# Side-chain replacements in a nanobody against a Gfo/Idh/MocA family protein

The target was a Gfo/Idh/MocA family protein from Alphaproteobacteria, possibly just one domain of it.

Target sequence: MTTWGLIGASTIAAEHMIGAFRSNGGQITSVLSADAERAERYAEAHGITRGMTSLEEMLADPGLDAVYISTTNEKHFAQAMAAIAAGKHVLCEKPLATTIGDA

Starting nanobody (numbered sequentially, without an antibody scheme): QVQLVESGGGLVQTGGSLRLSCAASGRTDSISRIGWFRQAPGKEREFVSSINWSSGRTFYANSVKGRFTISRDNAKNTVYLQMNSLKAEDTAVYYCAALDSKYYFARAAEDYNYWGQGTQVTVSS

Predicted structure:
Amino acid sequence: MTTWGLIGASTIAAEHMIGAFRSNGGQITSVLSADAERAERYAEAHGITRGMTSLEEMLADPGLDAVYISTTNEKHFAQAMAAIAAGKHVLCEKPLATTIGDA
Amino acid sequence: QVQLVESGGGLVQTGGSLRLSCAASGRTDSISRIGWFRQAPGKEREFVSSINWSSGRTFYANSVKGRFTISRDNAKNTVYLQMNSLKAEDTAVYYCAALDSKYYFARAAEDYNYWGQGTQVTVSS
Repeated sequence: MTTWGLIGASTIAAEHMIGAFRSNGGQITSVLSADAERAERYAEAHGITRGMTSLEEMLADPGLDAVYISTTNEKHFAQAMAAIAAGKHVLCEKPLATTIGDA
Repeated sequence: QVQLVESGGGLVQTGGSLRLSCAASGRTDSISRIGWFRQAPGKEREFVSSINWSSGRTFYANSVKGRFTISRDNAKNTVYLQMNSLKAEDTAVYYCAALDSKYYFARAAEDYNYWGQGTQVTVSS
């Protein structure tokens, strides 16, 4: 079972990716937003275990396997590099939206 | 350190009401959320309700929605759980818990950092 963290509380993740991860036997344990209230509301709305604002704290979780990045393009590279450095698998929104149908 | 003290538990008949209180003291500026959990004999602690410490935004377990109301009195650093339409299955020890500001939302008991000693609620027919 793959454990996912969502970097970004996006509408695309809500409509498509959360369902896809769960249908493939994955679970989603955290969502990250720079806005604490957005992280809280998103976690509540989608049955996600934790809502948080610290990327460092999310990536420090040894139980986390992978992250899905749905923030703006300016943030993707830094967030992806941090996740890779923490030993996590990375799936980015734009390449992922293109490739999810092929998986 | 945060200290939490519950009160207001007791014996009540099915259909009755109780109001639980959780008084917080100490370093409350590090708290993001106060939650209520309950534990029936032989069962694990289960999430009941929580309230965001600063915004007052609430969240409820499905089993208590419409019957329980969580609220906060900012002046008293106290969180309340108004429990209406009580059922036998609501019988449990009720615990107040505080969530560290590292998480702004959590529903699992193991994520909560500070715990009260509990107050017994018994619902009889």

All structures and binding outcomes here were predicted by computer, and none was measured in the lab.

## Round 1: N52M and Y103V

Predicted binding strength for the N52M/Y103V variant was lower than for the starting design, which remained the current lead. The replacements removed a polar amide from CDR2 and an aromatic ring from CDR3. Neither design could be placed reliably on the target, so no contacts explained the drop.

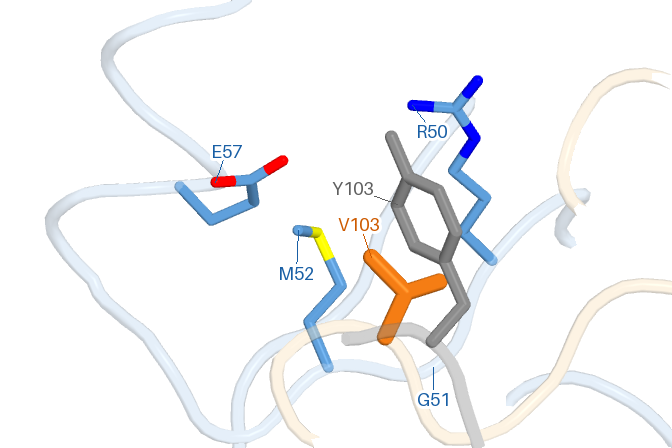
Y103V with target Arg50, Gly51, Met52 and Glu57, showing the old side chain in gray, the new one in orange and target residues in blue. Each close-up shows one of several predicted models, with close polar atoms joined by dashes; the description keeps to bonds found in a majority of the models.

## Round 2: R57Q

With R57Q, the modelled association with the target deteriorated. Glutamine kept this CDR2 position polar but removed its positive charge. That charge may have been useful, though the binding geometry was too uncertain, before and after, to tell.

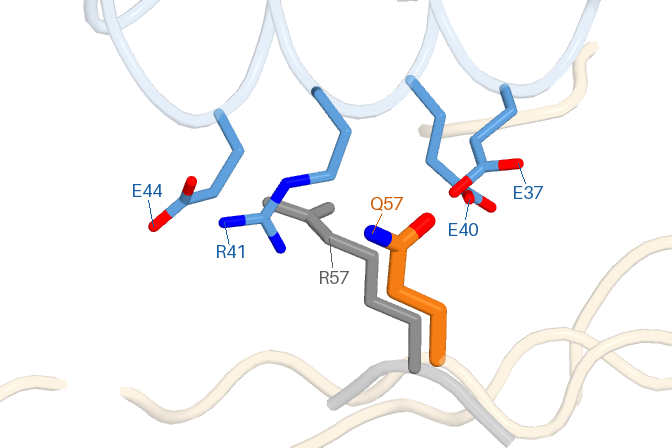
R57Q with target Glu37, Glu40, Arg41 and Glu44.

## Round 3: S55R and F105Y

Following S55R and F105Y, the predicted complex was about equally stable. The binder gained a positive charge in CDR2 and a ring hydroxyl in CDR3, but still found no definite position on the target. Neither replacement was kept.

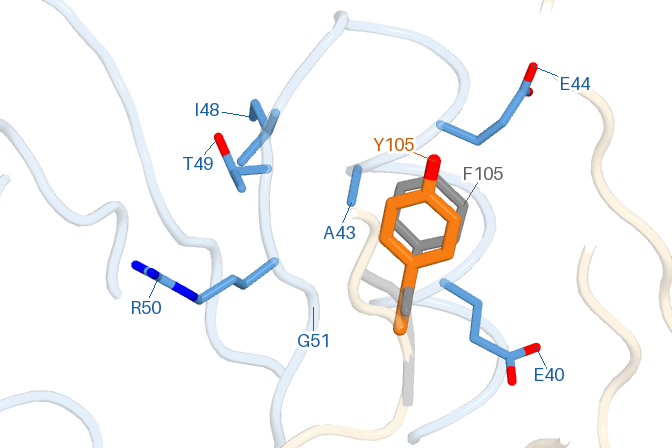
F105Y with target Glu40, Ala43, Glu44 and Gly51.

## Round 4: D29F and Y103I

For the D29F/Y103I variant, expected binding was roughly on par with the current lead's. An acid in CDR1 became an aromatic residue, and a CDR3 tyrosine became a branched aliphatic one. This greasier pair left the docking unresolved and was dropped.

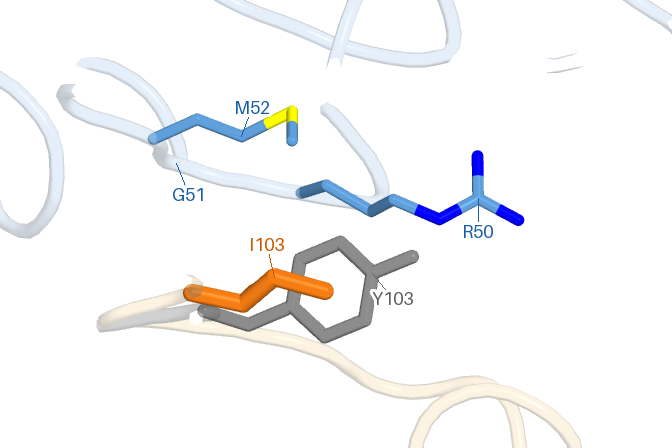
Y103I with target Arg50, Gly51 and Met52.

## Round 5: F59Y and F105Y

Relative to the current lead, F59Y and F105Y gave a roughly equivalent predicted binder, so the starting design stayed in place.

This variant did settle into a defined position, however. In CDR2, Tyr59 hydrogen-bonded to target Glu40 and lay against Glu40 and Glu44. In CDR3, Tyr105 rested on Glu40, Ala43 and Glu44 of the same target helix, while its backbone hydrogen-bonded to that of target Gly51. Plausible contacts alone did not amount to a predicted gain.

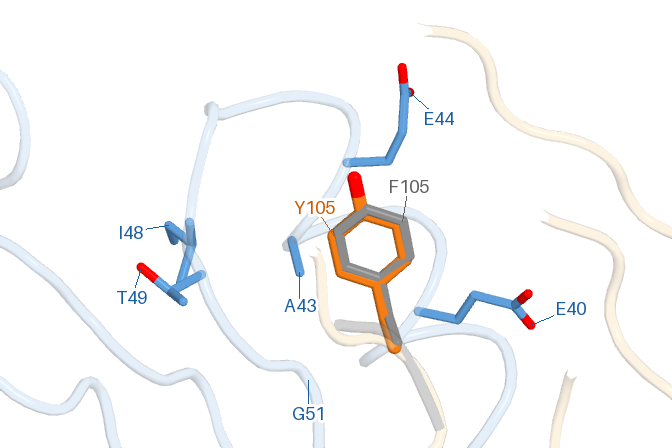
F105Y with target Glu40, Ala43, Glu44 and Gly51.

## Round 6: Y104N and D111E

Computed binding strength for the Y104N/D111E variant fell below the current lead's. Both replacements were in CDR3, one trading a ring for a small amide and the other lengthening an acidic side chain. With no dependable model of either complex, the cause stayed open.

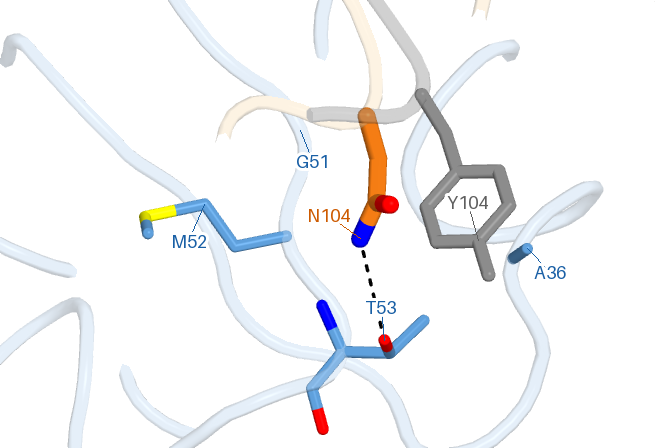
Y104N with target Ala36, Gly51, Met52 and Thr53.

## Round 7: Y103P and A106F

With Y103P and A106F, the predicted association weakened. Proline restricts the backbone and lacks an amide hydrogen, while phenylalanine needs far more room than alanine. Either could have disturbed CDR3, but there were no trustworthy contacts to check that against.

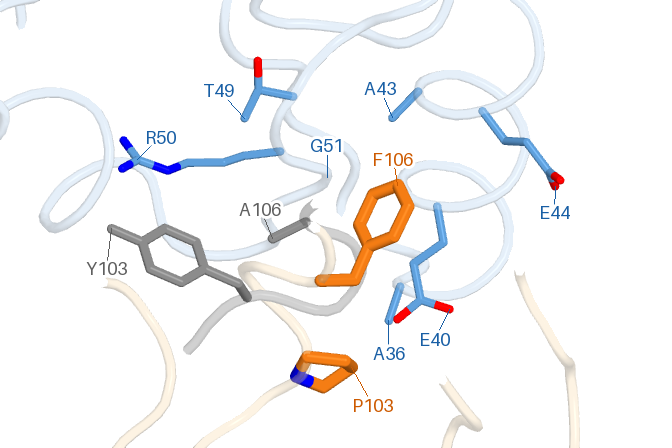
Y103P and A106F with target residues including Glu40, Glu44, Arg50 and Gly51.

## Round 8: F105H and A108N

Following F105H and A108N, the modelled complex was more stable, and this variant became the current lead.

Unlike its parent, it docked in a defined way. The binder's His105 sat against target Ala43 and Glu44 and made a backbone-to-backbone hydrogen bond with Gly51, in a target strand. Asn108, also in CDR3, only grazed target Thr49 and Arg50. More polar side chains may have suited this charged surface, but the gain could not be assigned to either one.

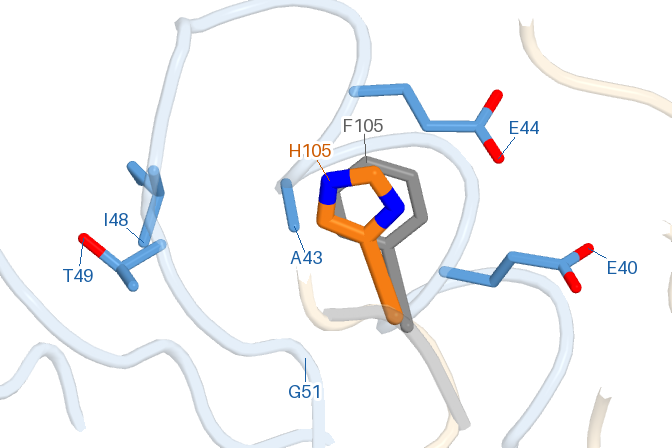
F105H with target Glu40, Ala43, Glu44 and Gly51.

## Round 9: K102R and Y103W

For the K102R/Y103W variant, expected binding was much weaker than the current lead's.

In the lead's CDR3, Lys102 formed a salt bridge with target Glu57, and Tyr103 lay on target Arg50 and Met52. The replacements preserved charge and aromatic character, yet the variant no longer docked reliably. The bulkier guanidinium or indole may simply not have fitted.

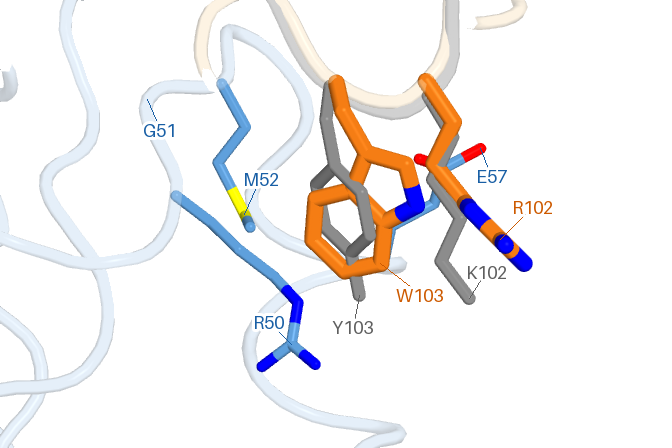
Y103W and K102R with target Arg50, Gly51, Met52 and Glu57.

## Round 10: Y104E

Relative to the current lead, Y104E made the nanobody a far poorer predicted binder.

The binder's Tyr104 had nestled against target Ala36 and Thr53, with its backbone hydrogen-bonded to that of Gly51. With glutamate there, no defined binding position remained. Losing the ring's packing probably hurt, and a negative charge was likely unwelcome near the target's acidic helix.

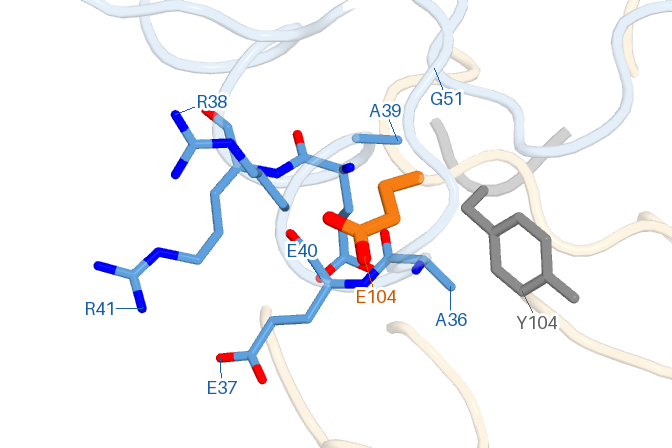
Y104E laid onto the earlier design's pose, with target residues including Ala36, Glu37, Glu40 and Gly51.

## Round 11: R33M

Predicted binding strength for the R33M variant was far below the current lead's.

Arg33, in the binder's CDR1, had formed salt bridges with target Glu40 and Glu44, one helical turn apart. Methionine is similarly long and flexible but uncharged, and the variant's placement became uncertain. This single replacement suggested that the position needed the charged tip as well as the reach.

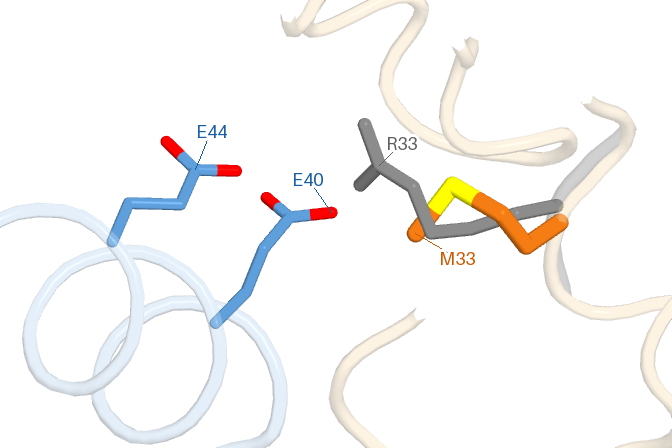
R33M laid onto the earlier design's pose, with target Glu40 and Glu44.

## Round 12: S101K and H105Y

With S101K and H105Y, the modelled association improved greatly, and the variant became the current lead.

The binder's Tyr105 kept histidine's contacts with target Ala43, Glu44 and Gly51 and also reached Glu40. Position 101, in CDR3, made no lasting target contact as serine or lysine. Elsewhere, the binder's Arg57 came to rest on target Glu37 and its Phe59 on Glu40, while Arg107 gained a backbone-to-backbone hydrogen bond with target Thr49. Meanwhile Arg33 lost its salt bridge to target Glu44, and Lys102 its bridge to Glu57.

The larger ring seemed to cover the helix better, though Lys101 might have helped through loop shape or long-range attraction. Tyr105 had brought no gain in rounds 3 and 5, so any benefit probably depended on the surrounding sequence.

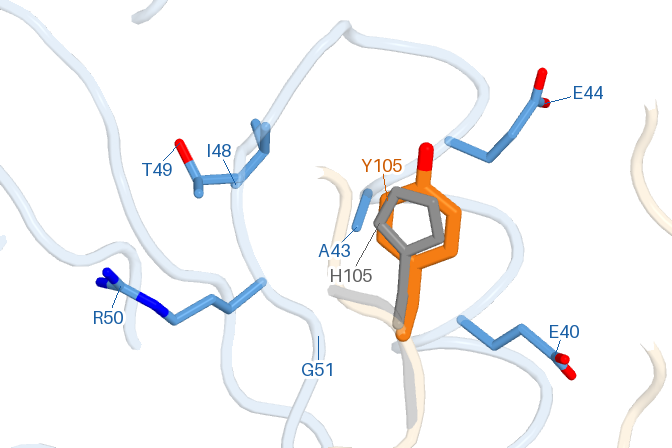
H105Y with target Glu40, Ala43, Glu44 and Gly51.

## Round 13: N108S

Following N108S, the predicted complex was much less stable than the current lead's.

Asparagine and serine both only brushed target Thr49, but the binder's neighboring Arg107 stopped packing against that threonine. So small a change hardly explained so large a loss. One possibility was that Asn108 helped hold this stretch of CDR3 in shape.

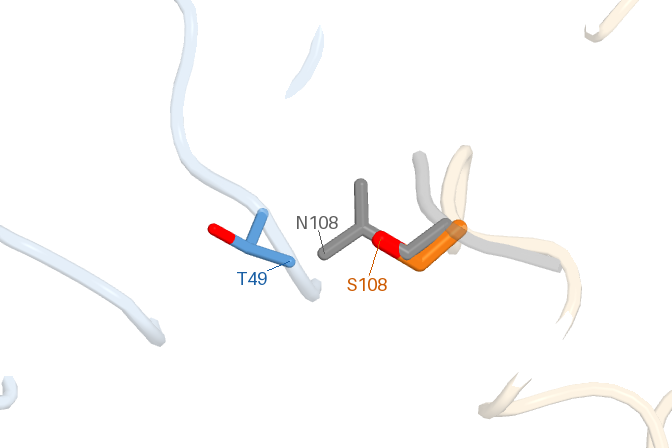
N108S with target Thr49.

## Round 14: R107Y

For the R107Y variant, expected binding was weaker than the current lead's.

Tyrosine still leaned on target Thr49 but lost the backbone hydrogen bond that arginine had made there. In CDR2, the binder's Arg57 gave up its packing and salt bridge with target Glu37 and bridged to Glu44 instead, while Phe59 came off Glu40. A CDR3 replacement thus seemed to have shifted how another loop sat on the helix.

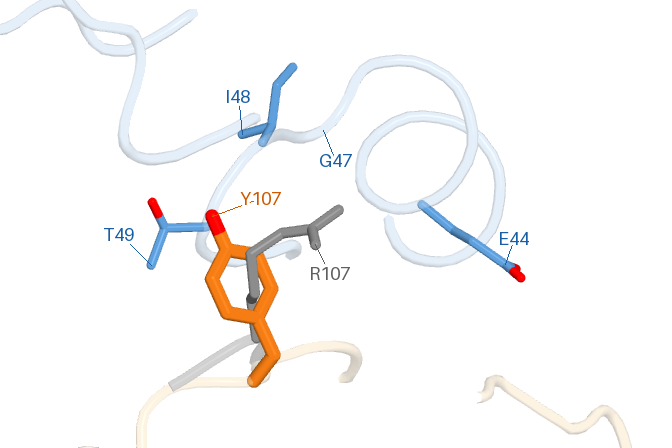
R107Y with target Glu44, Gly47, Ile48 and Thr49.

## Round 15: Y103D and Y105R

Relative to the current lead, Y103D and Y105R gave a much poorer predicted binder.

The binder's Tyr103 had covered target Arg50 and Met52, and Tyr105 had covered Glu40, Ala43 and Glu44. On paper, each new charge complemented those neighbors, yet the variant had no well-defined complex. Charge pairing apparently could not stand in for the broad contact of the rings, at least with both removed.

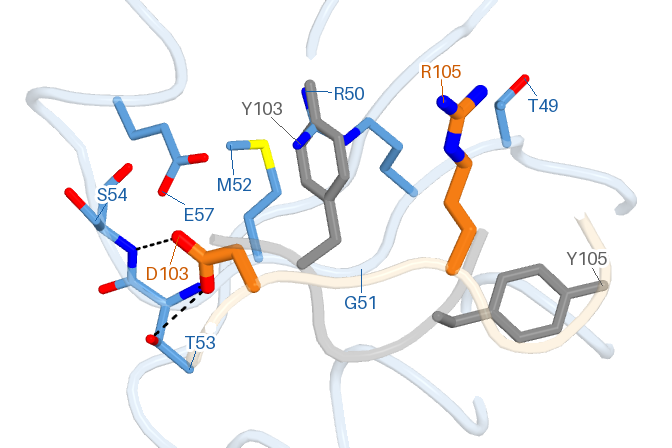
Y105R and Y103D with target residues including Thr49, Arg50, Gly51 and Met52.

## Round 16: R33L and D111A

Computed binding strength for the R33L/D111A variant was far lower than for the current lead.

The binder's Arg33 had formed a salt bridge with target Glu40, and Asp111, in CDR3, another with target Arg50. Leucine and alanine could make neither, and the docking became unreliable. This agreed with round 11 on Arg33 but left the separate value of Asp111 unknown.

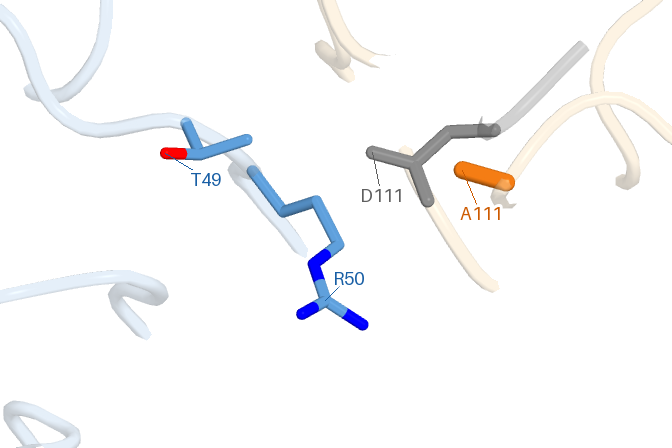
D111A with target Thr49 and Arg50.

## Round 17: Y103R and Y105F

With Y103R and Y105F, the predicted association deteriorated sharply, and the variant could not be placed with any certainty.

Arginine replaced the binder ring lying on target Arg50 and Met52, which plausibly cost packing and put like charges together. Phenylalanine kept the ring that had faced the target helix but lacked its hydroxyl. The two effects could not be separated.

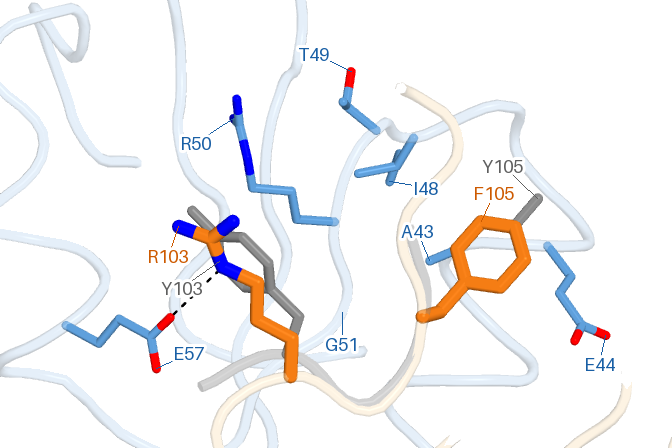
Y105F and Y103R with target residues including Ala43, Glu44, Arg50 and Gly51.

## Round 18: Y103W and Y104D

Following Y103W and Y104D, the modelled complex was far less stable and had no settled geometry.

Tryptophan enlarged the binder ring over target Arg50 and Met52, while aspartate removed the ring beside target Ala36 and Thr53. The result echoed round 10, where an acid at binder position 104 was damaging on its own, so it said little about tryptophan.

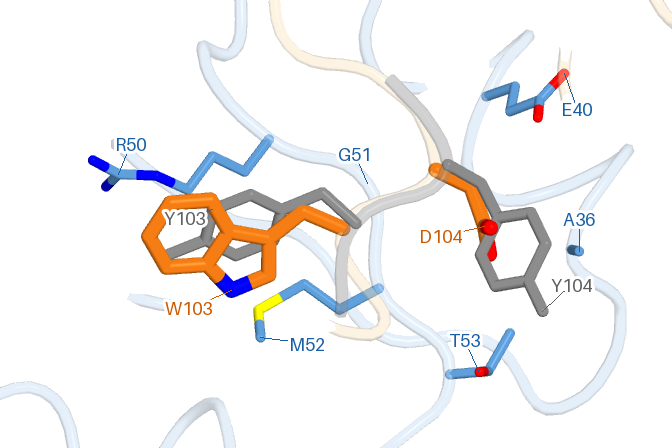
Y104D and Y103W with target residues including Ala36, Arg50, Met52 and Thr53.

## Round 19: S55R

For the S55R variant, expected binding was stronger than the current lead's, and the replacement was kept.

Ser55, in CDR2, had made no lasting contact, whereas arginine just reached target Glu37. The binder's Tyr105 also picked up packing against target Thr49. Extra positive charge near the acidic helix may have helped, although the direct contact was marginal. The same replacement had brought no gain alongside F105Y in round 3, when the binder was not yet reliably docked.

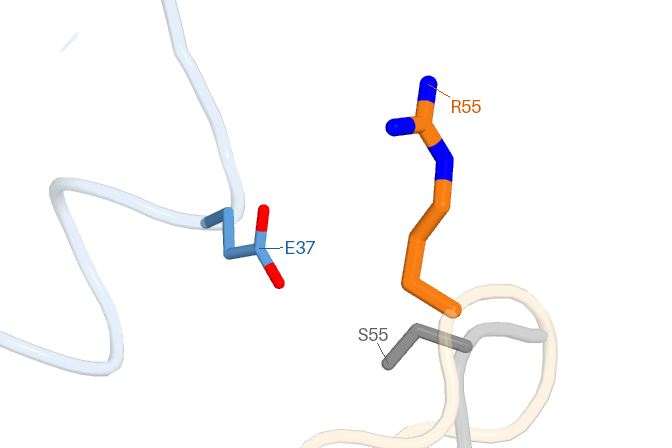
S55R with target Glu37.

## The resulting design

The best design overall came from round 19 and carried S55R, S101K, F105Y (by way of histidine) and A108N. It was predicted to bind far better than the starting nanobody, through a confidently modelled interface.

Final sequence: QVQLVESGGGLVQTGGSLRLSCAASGRTDSISRIGWFRQAPGKEREFVSSINWSRGRTFYANSVKGRFTISRDNAKNTVYLQMNSLKAEDTAVYYCAALDKKYYYARNAEDYNYWGQGTQVTVSS

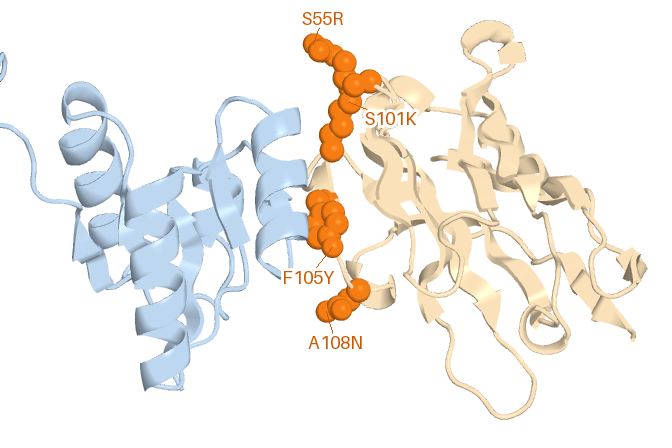
The whole final complex, with the target in pale blue, the binder in pale orange and side chains that differ from the start as orange spheres.

## What this target wants from a binder

The predictions favored positive and polar side chains against the target's acidic helix. The binder's Arg33 formed a salt bridge with target Glu40, and Arg57 bridged Glu37 and Glu40 despite lying close to target Arg41. Asn52 hydrogen-bonded to Glu40, Phe59 rested on Glu44, and Arg55 was favored at the edge.

In CDR3, they favored three consecutive tyrosines: Tyr103 on target Arg50 and Met52, Tyr104 on Ala36 and Thr53, and Tyr105 on Glu40, Ala43, Glu44 and Thr49. The last two also paired their backbones with target Gly51. Around them, the binder's Arg107 hydrogen-bonded to the backbone of target Gly47 and Thr49, Asp111 formed a salt bridge with target Arg50, and Lys102 lay against target Glu57. Asparagine was strongly preferred to serine at binder position 108, despite making little contact.

The predictions argued against removing the binder's Arg33 charge, neutralizing Arg57, placing an acid at 104 or putting tyrosine at 107. Swapping Tyr103 or Tyr105 for charged residues, or enlarging Tyr103 to tryptophan, also looked unfavorable, though those changes were only seen in combination with others.